# A nanobody against a bacterial toxin

The target is a bacterial toxin: MRIRLSAAARRDLSGIWSYSAEKWDRAQADRYIRVIADGFDRLAAGTAKSRSADDIRRGYFKLVVGSHVVFYRKGASDVIEVVRILHQQMDFDRHL

The starting binder is a nanobody: EVQLVESGGGLVQAGGSLRLSCVASGIDISETIMAWYRQPPGNERDWVATIIDDIGHYADSVKGRFTVSRDNAKNTLYLQMNSLEPEDTATYYCWDILRNIWGQGTLVTVSS

This is the structural model for those sequences.
């Protein structure tokens, strides 16, 4: 399976990187992005322990990675579309 | 085969400019996070710049002098380096952060 990031998910990653770099340092920001990207790799490999997110948005799935939740949907032809990457403390209904 | 290959390094006088290229093959750089790192002789690899969603982020030591960009049609990441200083001497590496792929590096030497 292939991972595709939506424009919103790419902006989410940009904000996560910037926040992490400001809060800690840039090496830690890079490592945290790698933690999230390892989650993408597990989704692509079919080894991730993800859950349905139908209660928030029909047809969505979620995966907890670090302090964030990766929201995704399954597209045609073995594509996983990552729609958003939101902090665990956010109101998901308002941000999806 | 998946590769990142840097080029454009060389010897330059202080105050000069260089443009580094990082050509990707086997992958598409348009939807990933790319970075430039550098390793000064005898030192550890240091962060230089990261490009996310076409927004560049820069180390304080290079801000205002260096610009990261990419050309999706050529599948190439660039680092434009202006007002070079001897302290910029290093091997420069590009990195696809999401895929965890590094280039082989290109040497930049800045002389007085």
């Amino acid at each position: 399976m292939r991972i595709r990031l939506s424009a919103a998910a790419r902006r989410d990653l940009s904000g996560i990187w910037s926040y992490s770099a400001e809060k800690w340092d840039r090496a830690q920001a890079d490592r945290y992005i790698r933690v999230i990207a390892d989650g993408f790799d597990r989704l692509a490999a079919g080894t991730a322990k993800s859950r349905s997110a139908d209660d928030i948005r029909r047809g969505y799935f979620k995966l907890v990675v670090g302090s964030h939740v990766v929201f995704y949907r399954k597209g045609a032809s073995d594509v996983i579309e990552v729609v958003r990457i939101l902090h665990q403390q956010m109101d998901f209904d308002r941000h999806l | 085969e998946v590769q990142l290959v840097e080029s454009g390094g060389g010897l330059v006088q202080a105050g000069g400019s260089l443009r580094l290229s990082c050509v990707a093959s086997g992958i598409d750089i348009s939807e990933t996070i790319m970075a430039w790192y550098r390793q000064p002789p005898g030192n550890e690899r240091d962060w230089v710049a990261t490009i996310i969603d076409d927004i560049g982020h820069y180390a304080d030591s290079v801000k205002g002098r260096f610009t990261v960009s990419r050309d999706n049609a050529k599948n190439t990441l660039y680092l434009q380096m202006n007002s070079l200083e001897p302290e910029d001497t290093a091997t420069y590496y590009c990195w696809d952060i999401l895929r965890n792929i590094w280039g082989q590096g290109t040497l930049v030497t800045v002389s007085s």

The site is mainly helical, running through target R10, L13, S14 and W17, then from R26 to D41, with strand residues R2 and L5 alongside. All structures and changes in binding here come from computer prediction, and none is measured.

Numbering is sequential along each chain, not by an antibody scheme. Replacements are always in the binder, whose loops are CDR1, CDR2 and CDR3. Each step is compared with the reference, the best design so far, which is initially the starting nanobody.

## The loops across the helical face

What follows from E to A at position 31, D to W at position 53 and I to W at position 97? E31 grazes target R4, L5 and R10, and D53 forms a salt bridge with R10. I97 packs against target D30, I33 and R34, with a backbone hydrogen bond to R34. Predicted binding is sharply reduced, and no reliable pose emerges. Lost charge pairing or crowding could be responsible.

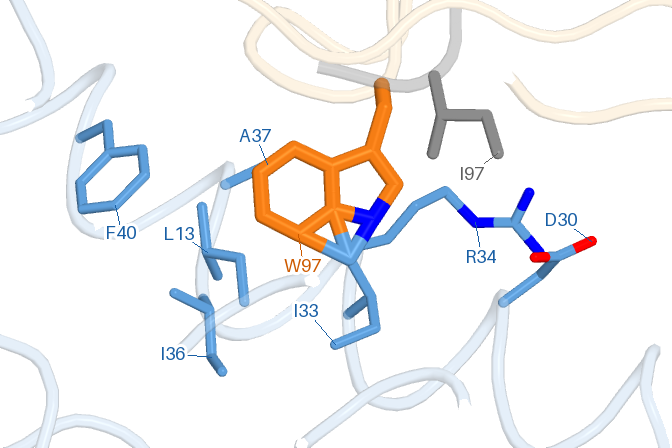
I to W at position 97 near target D30, I33 and R34, with the old side chain gray, the new one orange and the target blue. Each close-up shows one of several predicted models, with close polar atoms joined by dashes; a bond that most other predictions lack is treated as absent in the text.

How about I to L at position 52, H to E at position 57 and L to Y at position 98? I52 rests on target S14 and W17, H57 on W17, and the L98 backbone bonds to target R34. Predicted affinity is lower. Y98 keeps that bond and reaches target A37, while E57 hydrogen-bonds to target S18. Neither L52 nor E57 packs on W17, which may be the cost.

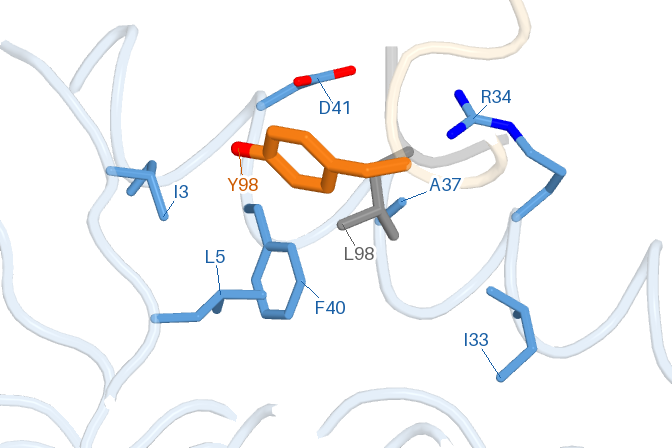
L to Y at position 98 near target R34, A37 and F40.

What does I to S at position 52 do alone, where isoleucine covers target S14 and W17? Predicted binding is essentially unchanged, and the reference stays. Serine hydrogen-bonds to S14, perhaps offsetting the lost packing.

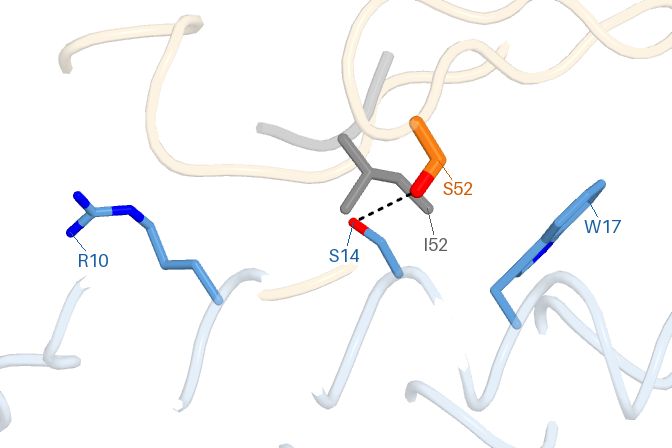
I to S at position 52 near target S14 and W17.

And I to F at position 52 with N to G at position 100? The old residues touch target S14 and W17, and target R34, respectively. The pair comes out level in the prediction and is not kept. F52 retains both contacts, while G100 only brushes R34, suggesting that the asparagine's packing is dispensable.

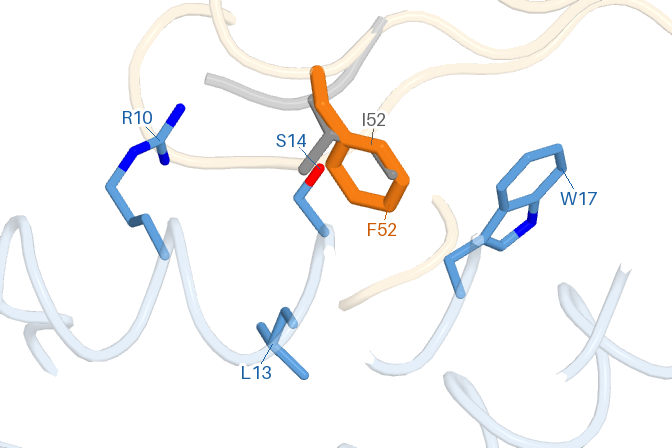
I to F at position 52 near target L13, S14 and W17.

What if the residue against target S14 and W17 goes from I to T at position 52? Again, predicted affinity hardly moves, and the reference stands. Threonine still packs on W17. This position seems to accept varied sizes and polarities.

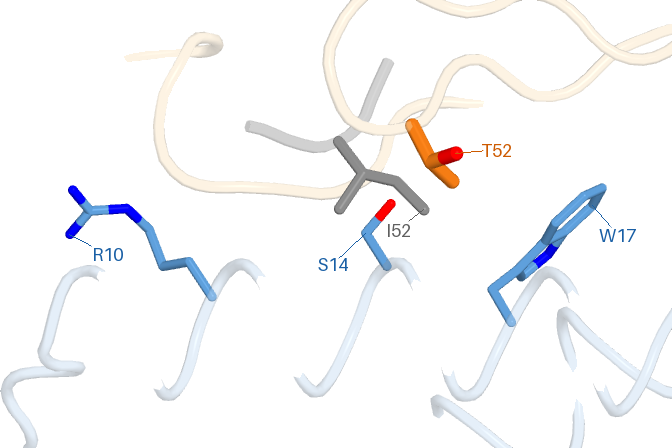
I to T at position 52 near target S14 and W17.

## Around target R34 and W17

How does I to F at position 52 fare with I to S at position 97 and R to E at position 99? I52 meets target S14 and W17, I97 spans target D30, I33 and R34, and R99 skims R34. The design is far less likely to bind, by the model, and has no dependable pose. F52 was tolerated earlier, so suspicion falls on the CDR3 replacements.

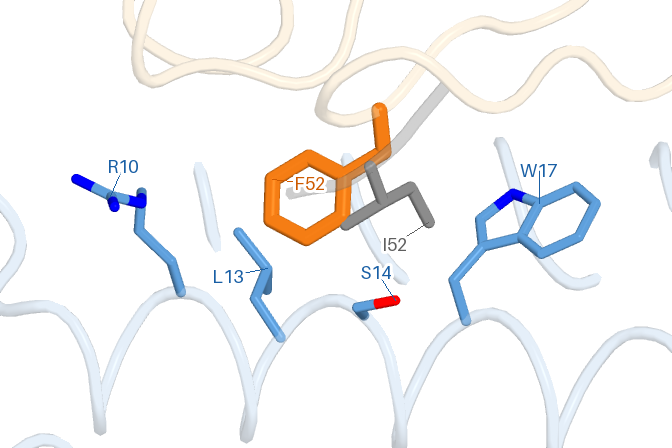
I to F at position 52 near target S14 and W17.

What happens with N to Y at position 100, where asparagine leans on target R34? This is predicted to diminish binding greatly, leaving no trustworthy pose. Since glycine was accepted, the ring may be too bulky here.

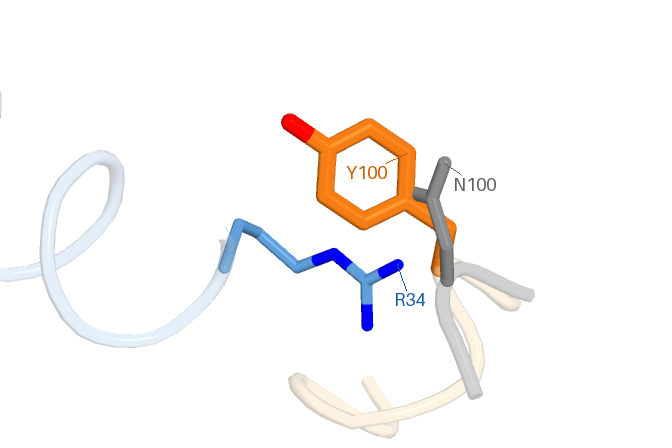
N to Y at position 100 beside target R34.

What about I to L at position 52, R to K at position 99 and N to L at position 100? I52 contacts target S14 and W17, and the other two lie by target R34, R99 only loosely. The set falls far behind in the prediction, without a settled pose. A large hydrophobic group at position 100 may be unwelcome, but no replacement is isolated.

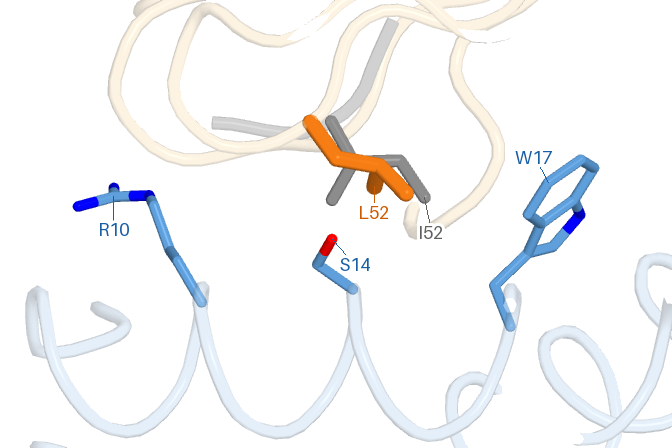
I to L at position 52 near target S14 and W17.

## CDR1 and the neighbouring loops

What comes of I to F at position 29 and G to A at position 56, where neither old residue steadily touches the target? Predicted binding is improved, and this becomes the reference. The new residues make no steady contact either, so contacts do not explain the gain. An effect on loop shape is possible.

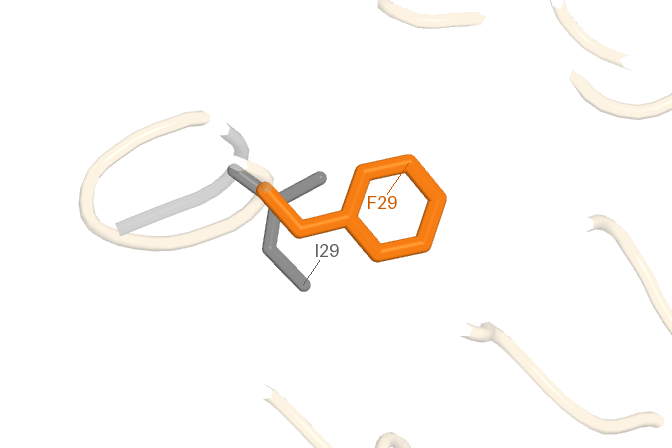
I to F at position 29, with no target residue near enough to draw.

How do I to V at position 33, W to E at position 95 and N to Q at position 100 combine? Binder I33 now just grazes target I33, while W95 and N100 pack on target R34. Predicted affinity drops. V33 brushes target L13, E95 forms a salt bridge with R34, and Q100 hydrogen-bonds to target D38 and D41. However, binder I97 and L98 lose their backbone bonds to R34, which may outweigh the added polar contacts.

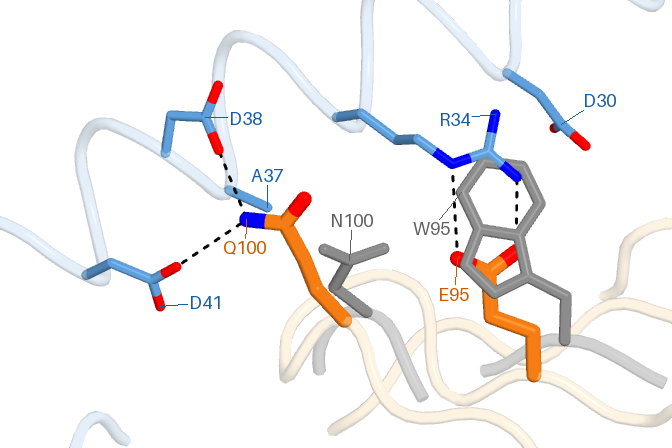
N to Q at position 100 and W to E at position 95 near target R34, D38 and D41.

What results from E to D at position 31, I to L at position 33 and I to S at position 97? The first two old residues lightly touch target R10 and I33, respectively, and I97 sits on target D30, I33 and R34. Predicted binding is much reduced. D31 meets target R4 and L33 packs on target I33, but S97 makes only glancing contact. The pose shifts, and binder W47 and T50 lose hydrogen bonds to D30. Serine may be too small to seat the loop.

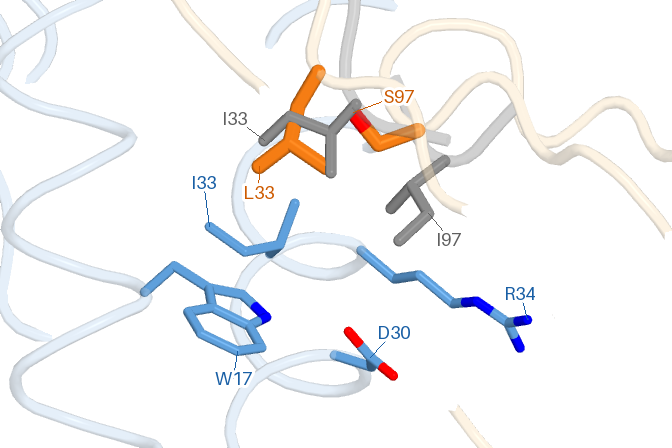
I to S at position 97 and I to L at position 33 near target D30, I33 and R34.

What does T to F at position 32 do, given that threonine has no steady target contact? It is predicted to boost binding and joins the reference. The ring packs on target R10 and L13, probably benefiting from leucine's nonpolar surface and arginine's long side chain.

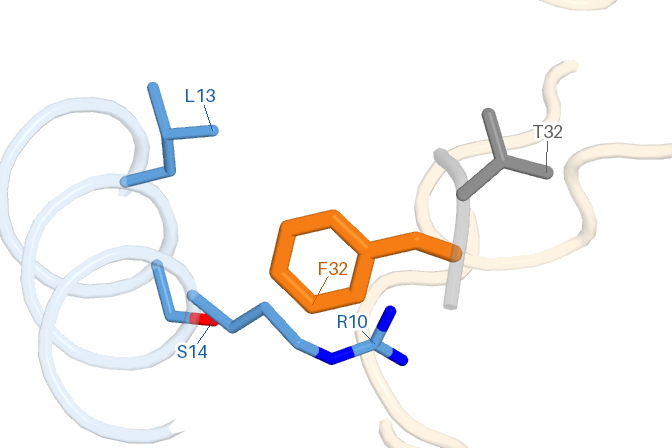
T to F at position 32 near target R10 and L13.

## The surface around target D30

What is the effect of I to D at position 97, against target D30, I33 and R34? Predicted affinity is far lower. Aspartate gains a salt bridge with R34 but puts negative charge beside D30, which loses hydrogen bonds from binder Y37 and T50. Repulsion and lost hydrophobic packing probably both contribute.

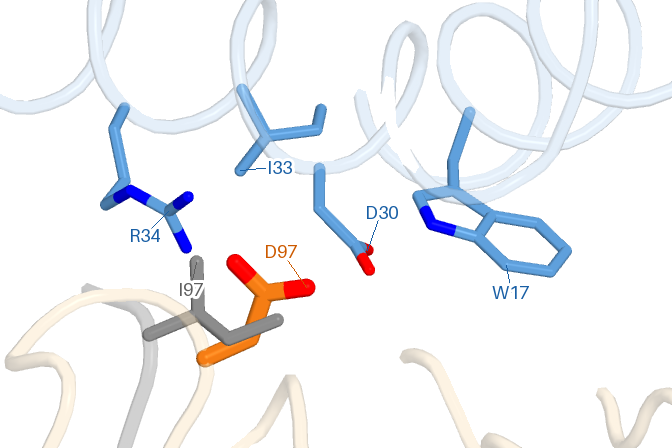
I to D at position 97 near target D30, I33 and R34.

How about I to K at position 55, H to T at position 57 and R to N at position 99? I55 has no steady partner, H57 lies on target W17, and R99 skims target R34. The trio comes out ahead in the prediction and becomes the reference. T57 packs on both W17 and target R26, while K55 and N99 remain peripheral. That wider contact may help, though the credit cannot be divided.

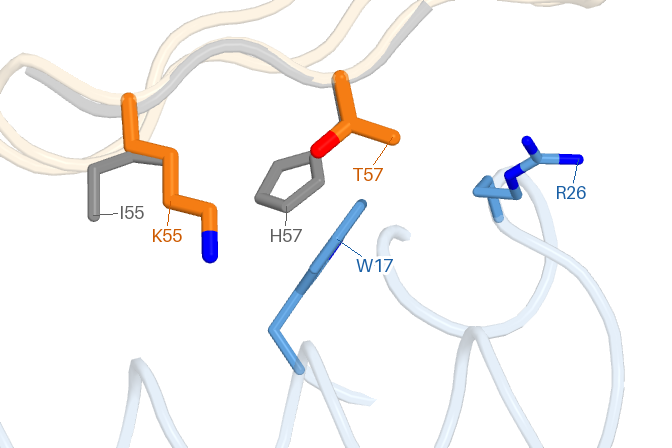
H to T at position 57 and I to K at position 55 near target W17 and R26.

What follows T to L at position 57 with I to G at position 97? T57 touches target W17 and R26, and I97 covers target D30, I33 and R34. By the model, binding is much less likely. L57 keeps both contacts, but G97 retains only the backbone bond. Salt bridges from binder D53 to target R10 and binder D60 to R26 also disappear. The missing side chain at position 97 is a plausible cause.

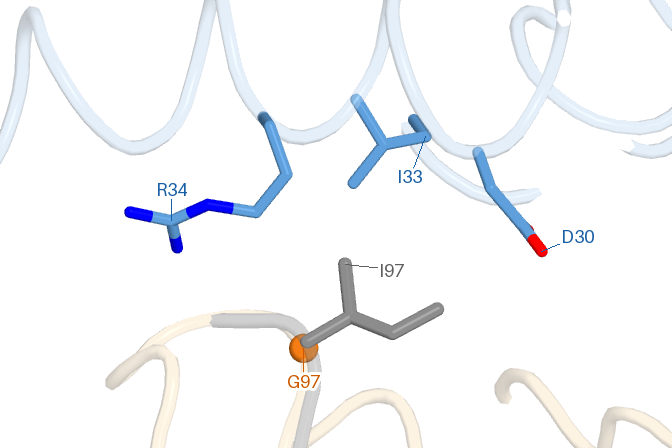
I to G at position 97 near target D30, I33 and R34.

And W to Y at position 95 with L to R at position 98? W95 packs on target R34, which the L98 backbone hydrogen-bonds. Predicted binding is greatly reduced. Y95 bonds to R34, and R98 forms salt bridges with target D38 and D41. Yet the pose moves, separating binder F32 from target R10 and breaking hydrogen bonds to target D30. The new pairings may pull the binder out of place.

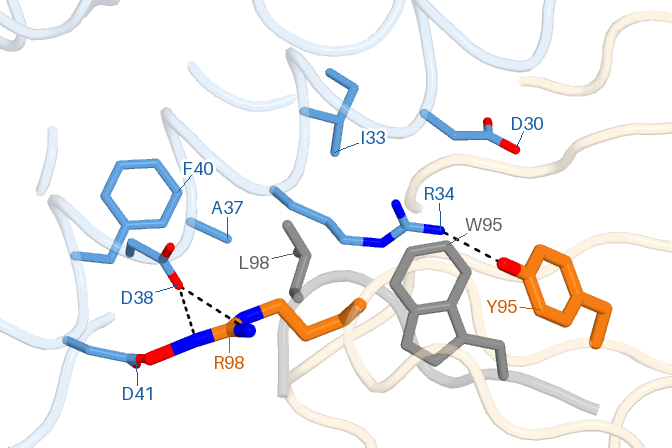
L to R at position 98 and W to Y at position 95 near target R34, D38 and D41.

What about T to H at position 50 with I to F at position 52? T50 packs on target W17 and D30 and hydrogen-bonds to D30, while I52 touches target S14 and W17. The design lands far behind in the prediction. H50 keeps the bond and F52 both contacts, but binder F32 leaves target L13, binder I97 leaves D30, and the salt bridge to target R26 breaks. Given the earlier tolerance of F52, histidine's bulk is the likelier cause, though untested alone.

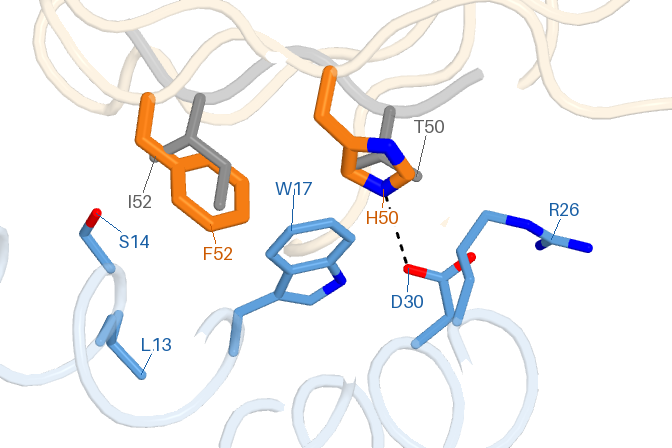
T to H at position 50 and I to F at position 52 near target S14, W17 and D30.

## What this target wants

The best design carries F29, F32, K55, A56, T57 and N99. Its modelled interface is confident, and its predicted binding is greatly improved over the start.

Its sequence is: EVQLVESGGGLVQAGGSLRLSCVASGIDFSEFIMAWYRQPPGNERDWVATIIDDKATYADSVKGRFTVSRDNAKNTLYLQMNSLEPEDTATYYCWDILNNIWGQGTLVTVSS

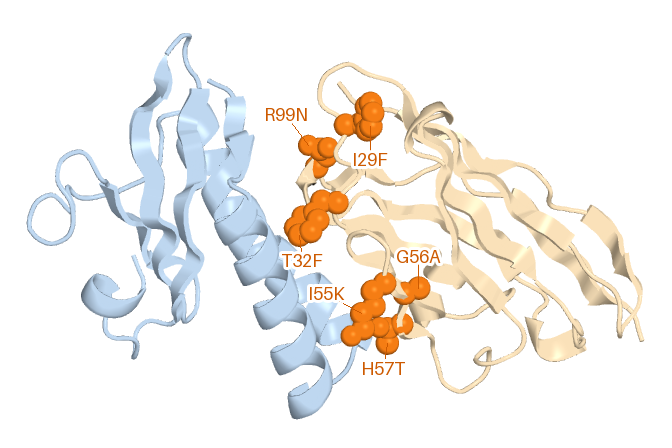
The final complex, with the target pale blue, the binder pale orange and the changed side chains as orange spheres.

The predictions favor an aromatic ring at binder position 32 against target R10 and L13, and hydrophobic isoleucine at position 97 against target D30, I33 and R34. Every design replacing that isoleucine fares far worse, although only aspartate is tested alone.

They also favor keeping binder W95 on target R34, the backbone bonds to R34 from positions 97 and 98, and hydrogen bonds from binder Y37 and T50 to target D30. Acidic binder D53 and D60 pair with target R10 and R26. Binder T57 and W47 add packing around R26, while position 52, beside target W17, accepts several side chains.

The predictions argue against negative charge at position 97, bulk at position 100 and probably position 50, and new salt bridges that come at the expense of the existing fit.